Interviewer: A phenylalanine sits beside a proline in a loop of our target, the anti-adapter protein IraM from Leclercia, and a nanobody is modelled against that surface.

The target sequence is: MYWVVENRMVCPRTGTIFIHVLTVKNLRLIIWYKGDYFISTGSVLITSPFGIAVDGTLRKLHILRTFPYNATFWSSFVANSGCPGNDGTLVTRCKHHPDCVFALCPYGAIAS

The starting nanobody is: DVQLVESGGGLVQAGGSLRLSCAASGFTVGDSDMHWGRQAPGKGREWVSGITAELGYTAYAKSVKGRFTISRDNAKNTLYLQMNNLKPEDTALYYCARATGIWEFDAYWGQGTQVTVSS

Predicted structure:
């Protein structure tokens, strides 16, 4: 199954990642996963019997849950996440690093 | 009653080409996501390539991209893998797989065809 990543966000309190994916005609999912690979917007995912290939490379993704996409749910998560990367206000240095469990910022920010 | 039968393997010199076939029965190849995998002796299974149902989008492992081409012929109900510029590290048992379901970690598998690339 081909999926295109429309959007992504992190949960800084748990060190987990959400991606909004779209496939052929009208199927939209949220994939909640744990792993050290922050899947980019526009990436192509291929599900296979061997695992998930992200842009042609199999990645180790620990899928926690998948569920139907809901725009209100997504917006609410972003607003309450506490991560400025999720709402597009993150700059090179992140003031929220002490409250974030990610060892390395998925958005590439440096702790302030 | 799903069946997958691979053929076209053999011994080939490095830099050579082979075309593998996977004859399917019990389903139409164009209606399922189909994959090629391989397993070298003493190593785990490796994904090689996939082609999606219906629209036929393709993807390749980095180790084979640009050298291998997956395709299908719905009239013959057959999946193909064209392998060019073969290298000794391509030596493996090659098998096709039909994925089942939306999250398709379970599959029907063929028995495989051996490819051996000599240096």
């Amino acid at each position: 199954m081909y999926w295109v990543v429309e959007n992504r966000m992190v949960c800084p309190r748990t060190g987990t990642i959400f991606i909004h994916v779209l496939t052929v005609k009208n199927l939209r999912l949220i994939i909640w996963y744990k792993g050290d690979y922050f899947i980019s917007t526009g990436s192509v995912l291929i599900t296979s019997p061997f695992g998930i290939a992200v842009d042609g490379t199999l990645r180790k993704l620990h899928i926690l849950r998948t569920f139907p996409y809901n725009a209100t749910f997504w917006s609410s998560f972003v607003a309450n996440s506490g991560c400025p990367g999720n709402d597009g206000t993150l700059v090179t240095r992140c003031k929220h690093h002490p409250d974030c469990v990610f060892a390395l910022c998925p958005y590439g920010a440096i702790a302030s | 009653d799903v069946q997958l039968v691979e053929s076209g393997g053999g011994l080939v010199q490095a830099g050579g080409s082979l075309r593998l076939s996977c004859a399917a029965s019990g389903f139409t190849v164009g209606d399922s996501d189909m994959h090629w995998g391989r397993q070298a002796p003493g190593k785990g299974r490796e994904w090689v390539s996939g082609i999606t149902a219906e629209l036929g989008y393709t993807a390749y492992a980095k180790s084979v991209k640009g050298r291998f081409t997956i395709s299908r012929d719905n009239a013959k109900n057959t999946l193909y893998l064209q392998m060019n510029n073969l290298k000794p590290e391509d030596t493996a048992l090659y098998y096709c797989a039909r994925a089942t379901g939306i999250w398709e970690f379970d599959a029907y598998w063929g028995q495989g065809t051996q490819v051996t690339v000599s240096s």

How do they meet?

Designer: That residue is target Phe50, contacted by binder framework residues Arg45, Trp47 and Trp109. Its neighbour Pro49 meets binder His35, Ala99, Ala107 and Trp109. Numbering runs sequentially along each chain, without an antibody scheme. Every structure and outcome here is computed, not measured.

Interviewer: Begin with H35Y, in CDR1. Is it beneficial, detrimental or neutral?

Designer: Detrimental, by prediction. Binder His35 rests against target Ser48 and Pro49, whereas the tyrosine mutant cannot be placed reliably. The larger ring may crowd that loop, but this is an inference. The starting design remains the incumbent, our best so far.

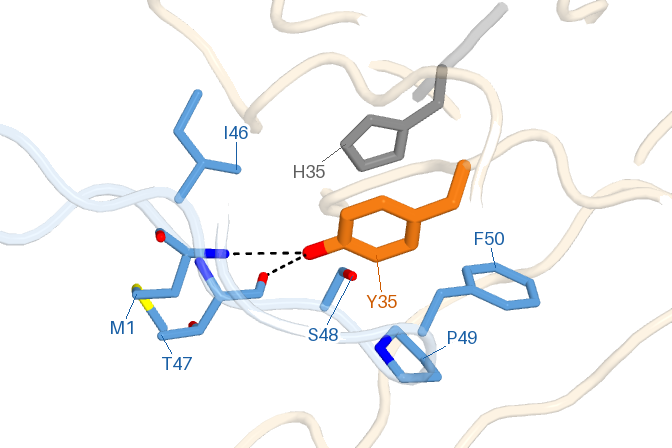
H35Y beside target Met1 and Ile46 through Phe50, with the old side chain gray, the new one orange and target residues blue. These views use one predicted model apiece and draw its polar contacts as dashes; the description keeps to bonds found in a majority of the models.

Interviewer: Is T58M, in CDR2, a gain-of-affinity edit?

Designer: No, predicted affinity is about the same. Binder Thr58 only grazes target Tyr2, and methionine finds no lasting partner. Elsewhere, binder Glu54 gains a salt bridge to target Lys25, and binder Ile102 a backbone hydrogen bond to target Thr47, without evident benefit. Threonine stays.

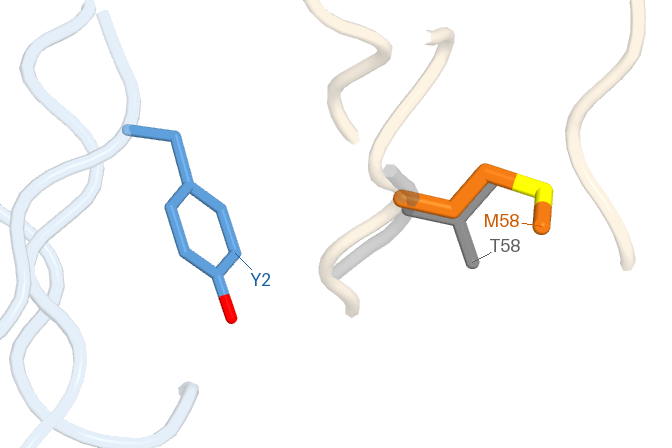
T58M with target Tyr2.

Interviewer: Would L55R leave binding unaffected?

Designer: Yes, essentially, in the prediction. Binder Leu55, in CDR2, brushes target Val24, so there may be little to lose. The mutant's modelled arrangement is too uncertain to say what arginine does, and the incumbent stands.

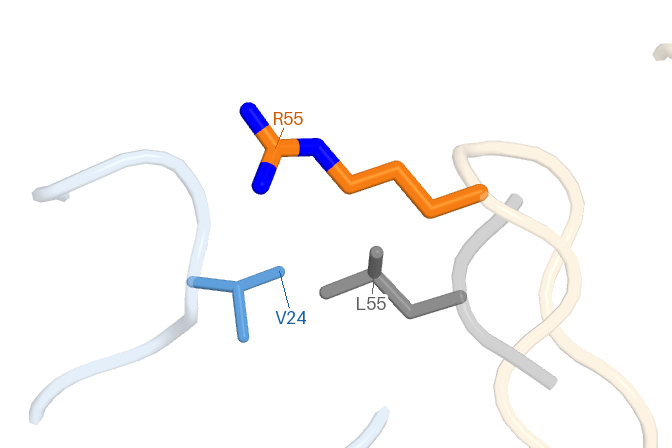
L55R with target Val24.

Interviewer: Which label fits Y57R: beneficial, detrimental or neutral?

Designer: Neutral, as computed. Binder Tyr57, also in CDR2, lies against target Tyr2, and so does arginine. Its long chain and flat end can plausibly stand in for a ring here. Tyrosine is kept.

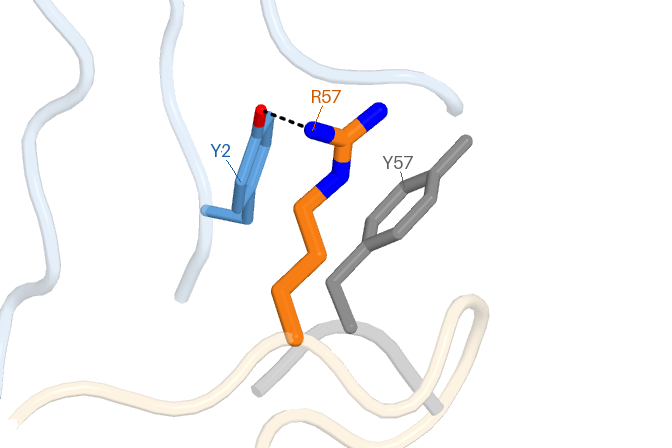
Y57R with target Tyr2.

Interviewer: Does T58R increase affinity?

Designer: No, expected affinity is essentially unchanged. The faint contact of binder Thr58 with target Tyr2 goes, and arginine, like methionine, makes no consistent replacement. This side chain seems peripheral, and the edit is set aside.

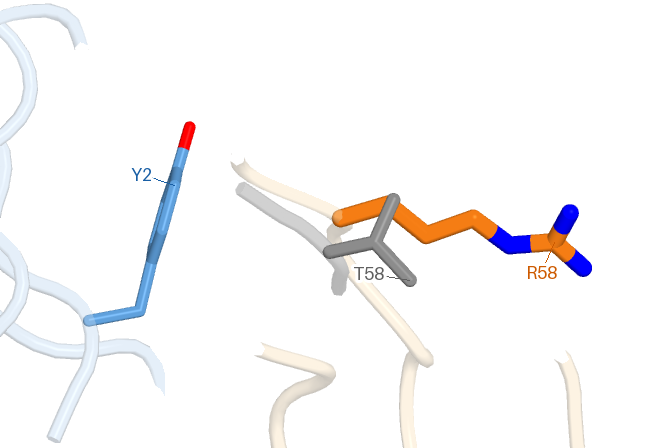
T58R with target Tyr2.

Interviewer: Is it true that E104G, in CDR3, would leave binding unaffected?

Designer: No, binding is predicted to rise. Binder Glu104 skims target Met1, Thr47, Ser48 and Pro49, and glycine still skims the last three. Next door, binder Trp103 gains a backbone hydrogen bond to target Thr47, although binder His35 loses target Pro49 and binder Ile102 loses target Trp3. Removing a charge with no clear partner, or making the backbone more flexible, may let CDR3 settle against the target strand. This mutant becomes the incumbent.

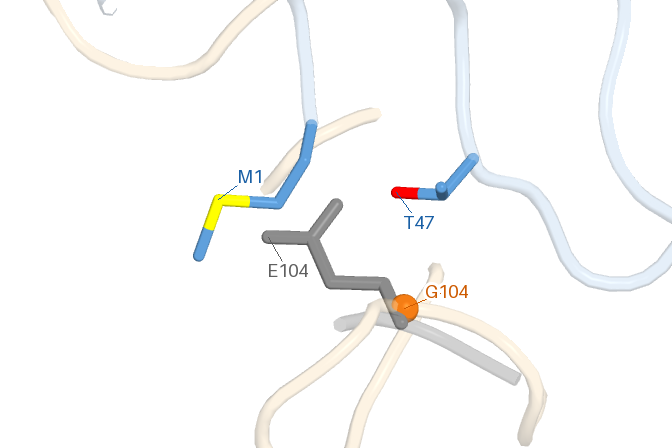
E104G with target Met1 and Thr47.

Interviewer: On that background, is W103L helpful, harmful or neutral?

Designer: Neutral, in the model. Like tryptophan, leucine contacts target Trp3 and Thr66 and holds the backbone bond to Thr47. Binder Lys62 also picks up target Thr57. A smaller hydrophobic side chain apparently suffices, but it does not displace the incumbent.

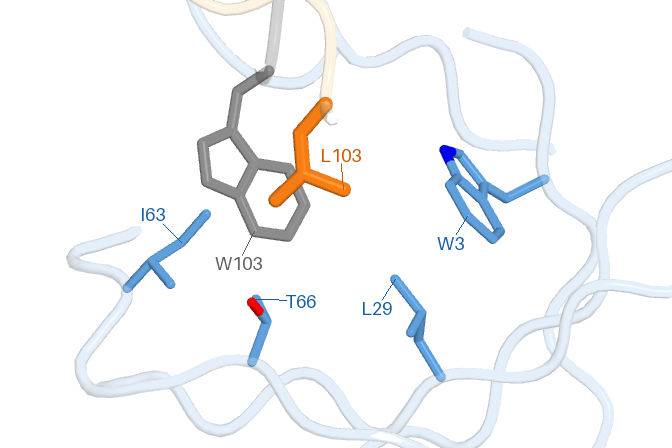
W103L among target Trp3, Leu29, Ile63 and Thr66.

Interviewer: Is A107Y a gain-of-affinity edit?

Designer: No, it sharply reduces predicted affinity. Binder Ala107, in CDR3, sets its methyl group against target Pro49, while the tyrosine mutant has no dependable binding geometry. Probably the space beside the proline cannot take a large ring. Alanine stays.

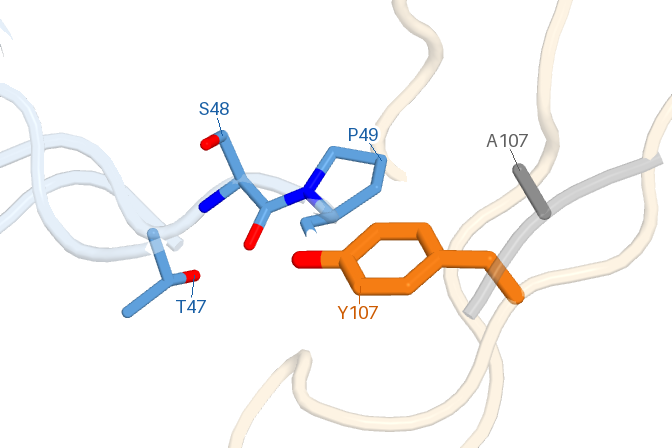
A107Y with target Thr47, Ser48 and Pro49.

Interviewer: Would Y57R leave binding unaffected now that the binder carries Gly104?

Designer: Yes, predicted binding is much the same. Binder Tyr57 here touches target Tyr2 and Val24. Arginine gives up Val24 but stays against Tyr2 and adds a hydrogen bond to it. The exchange seems even, so the incumbent holds.

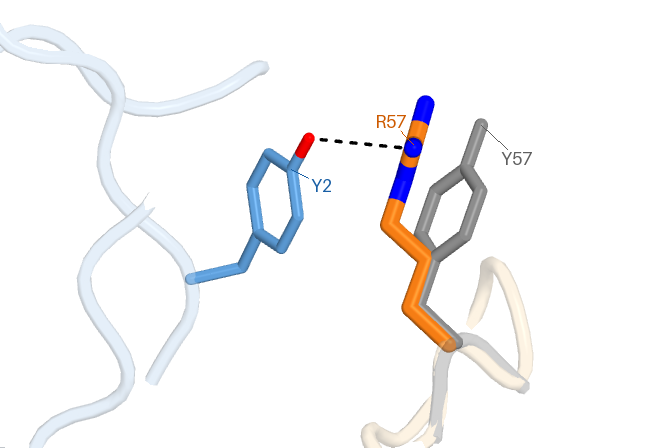
Y57R with target Tyr2, the old binder laid onto the new pose.

Interviewer: How would you label T52I, in CDR2?

Designer: Neutral, by prediction. Binder Thr52 leans on target Tyr2, while isoleucine meets target Ile46 instead. Binder Tyr57 trades target Val24 for Ile46, binder Ala59 loses that same Ile46, and binder Trp103 loses target Thr66. Contacts are reshuffled without a net gain, and the edit is not kept.

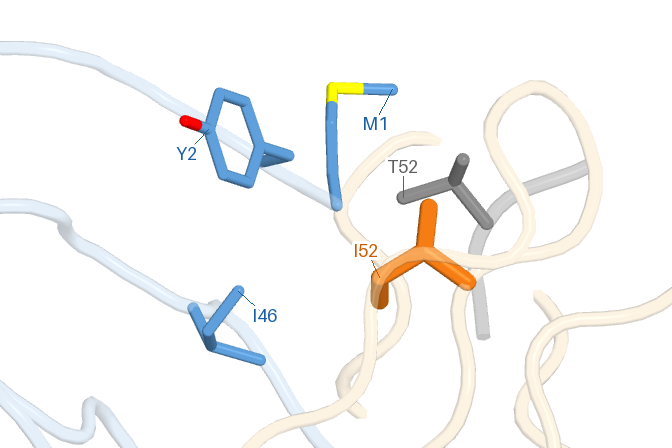
T52I with target Met1, Tyr2 and Ile46.

Interviewer: Does G104F improve affinity?

Designer: No, computed affinity falls. Binder Gly104 lies lightly along target Thr47, Ser48 and Pro49, and with phenylalanine the placement becomes unclear. Bulk may disturb the approach of CDR3, though there are no trustworthy new contacts to show it. Glycine remains.

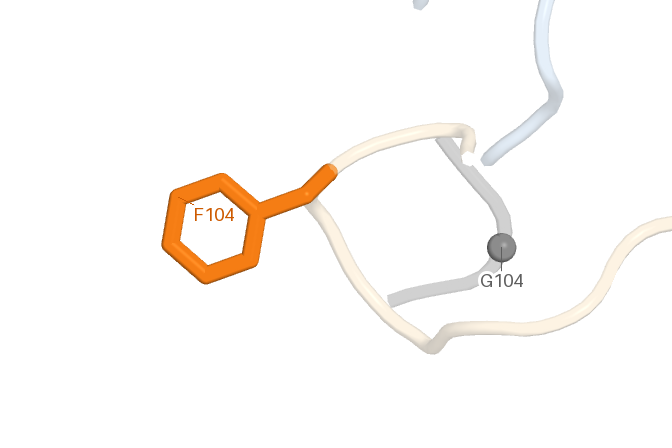
G104F laid onto the earlier design's pose, with no target residue close enough to be drawn.

Interviewer: Is it true that T52S would leave binding as it is?

Designer: Yes, essentially, as modelled. Serine preserves the contact with target Tyr2, suggesting that threonine's methyl group matters little. Binder Tyr57 lets go of target Val24, and binder Ala59 of target Ile46, at no clear cost. The incumbent is unchanged.

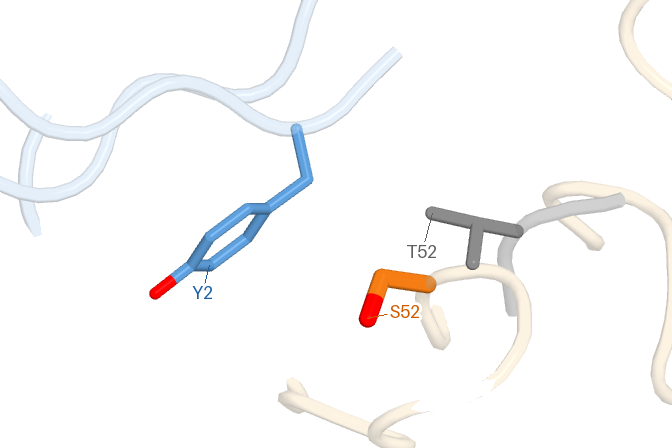
T52S with target Tyr2.

Interviewer: Choose a label for T52F: beneficial, detrimental or neutral.

Designer: Beneficial, in the prediction. Threonine reaches only target Tyr2, but phenylalanine spans Met1, Tyr2 and Ile46. Serine and isoleucine each touch just part of this largely hydrophobic patch, so the ring's advantage probably lies in covering it all at once. T52F joins E104G in the incumbent.

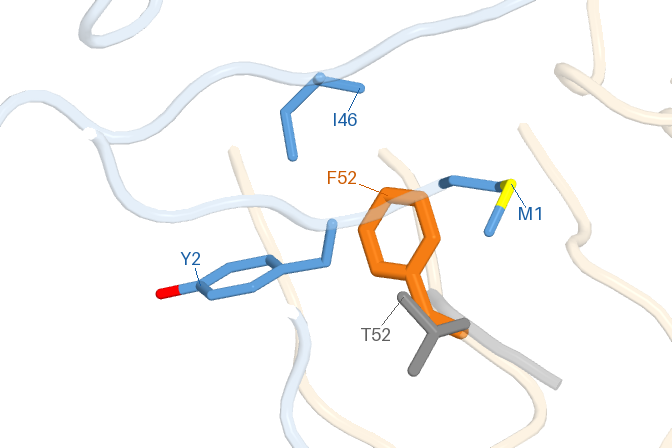
T52F with target Met1, Tyr2 and Ile46.

Interviewer: Is G104L a gain-of-affinity edit?

Designer: No, it lowers expected affinity. Where glycine grazes the surface, leucine presses on target Thr47, Gly51 and Ile52, and binder Ala97 gains target Phe50. But binder Trp103 loses target Trp3 and Leu29, along with its backbone bond to Thr47. The new contacts seem to cost the neighbour more valuable ones, so glycine stays.

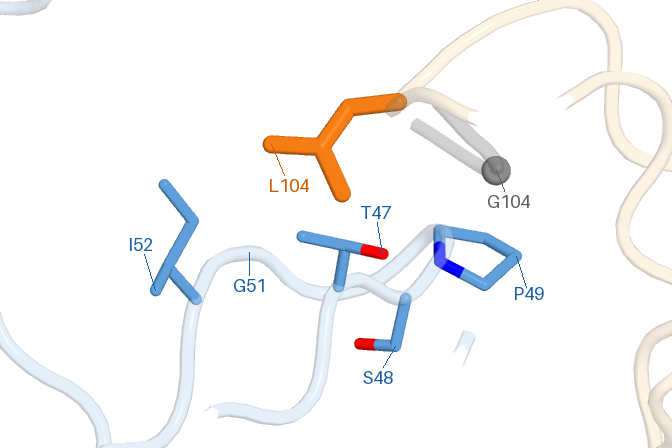
G104L with target Thr47, Ser48, Pro49, Gly51 and Ile52.

Interviewer: Would W103Y leave binding unaffected?

Designer: Yes, computed binding hardly moves. Tyrosine retains tryptophan's contacts with target Trp3, Leu29 and Thr66 and the backbone bond to Thr47. It adds target Met1, while binder Lys62 reaches target Gly56. Those additions bring no clear advantage, and the incumbent stands.

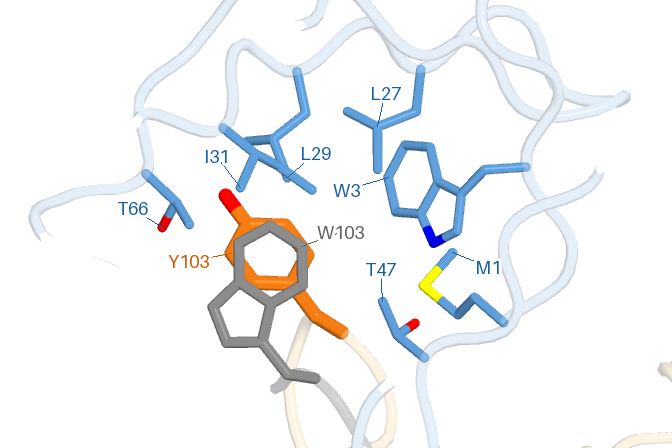
W103Y among target Met1, Trp3, Leu27, Leu29, Ile31, Thr47 and Thr66.

Interviewer: And W103F: beneficial, detrimental or neutral?

Designer: Beneficial, as predicted. Phenylalanine keeps target Trp3, Leu29, Thr66 and the Thr47 backbone bond, and adds Met1. Tyrosine has the same partners, so contacts alone do not explain the difference. Perhaps this mostly nonpolar pocket prefers a ring with no polar group, which tryptophan, tyrosine and leucine do not offer. W103F enters the incumbent.

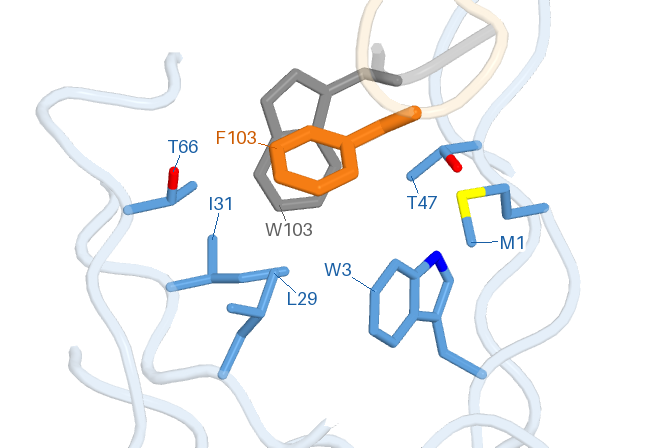
W103F among target Met1, Trp3, Leu29, Ile31, Thr47 and Thr66.

Interviewer: Does F103S raise affinity?

Designer: No, predicted affinity drops steeply. Serine keeps the backbone bond to target Thr47 but loses Met1, Trp3, Leu29 and Thr66. That bond apparently cannot compensate for a small polar side chain leaving the pocket unfilled. Phenylalanine stays.

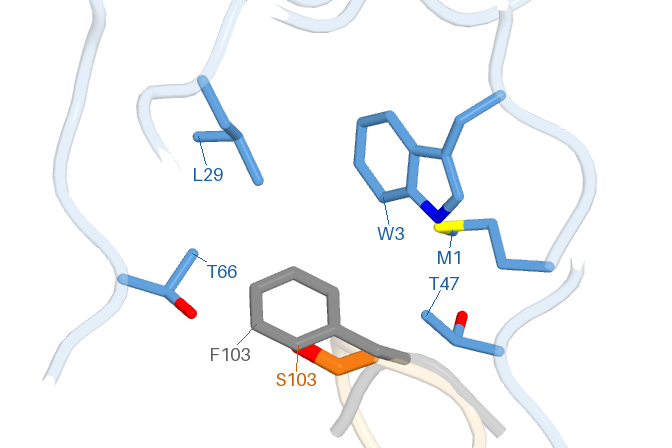
F103S with target Met1, Trp3, Leu29, Thr47 and Thr66.

Interviewer: Which design is best overall?

Designer: T52F+W103F+E104G. It is predicted to bind far better than the start, with moderate confidence in the modelled interface.

Its sequence is: DVQLVESGGGLVQAGGSLRLSCAASGFTVGDSDMHWGRQAPGKGREWVSGIFAELGYTAYAKSVKGRFTISRDNAKNTLYLQMNNLKPEDTALYYCARATGIFGFDAYWGQGTQVTVSS

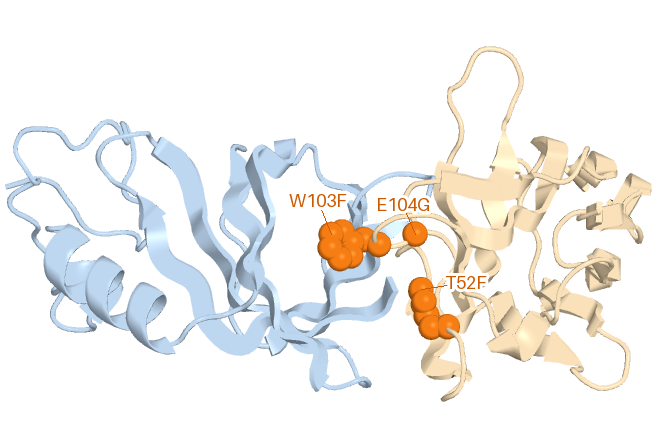
The whole final complex, with the target pale blue, the binder pale orange and the side chains changed by T52F+W103F+E104G as orange spheres.

Interviewer: So what does this target want from a binder?

Designer: The predictions favor phenylalanine at two binder positions: 52, across target Met1, Tyr2 and Ile46, and 103, against target Met1, Trp3, Leu29 and Thr66. They favor glycine at binder position 104, probably because it helps its neighbour's backbone bond to target Thr47.

Around these, the model covers target Phe50 with binder His35, Arg45, Trp47, Tyr95 and Trp109, and target Pro49 with binder Ala99, Ala107 and Trp109. Binder Phe105 lies against target Thr47, Ile52 and Ile63, and binder Glu54 pairs with target Lys25. Most of those binder residues are never varied, so their importance is inferred from contacts alone. Binder positions 55, 57 and 58 tolerate the edits tried without a predicted gain.

The predictions disfavor tyrosine in place of binder His35 and especially Ala107, bulk at binder position 104, and a small polar side chain such as serine at 103. Overall, they favor nonpolar rings on the patches around the target's N-terminus, and compact side chains at positions 35, 104 and 107, where the binder passes close to target Ser48 and Pro49.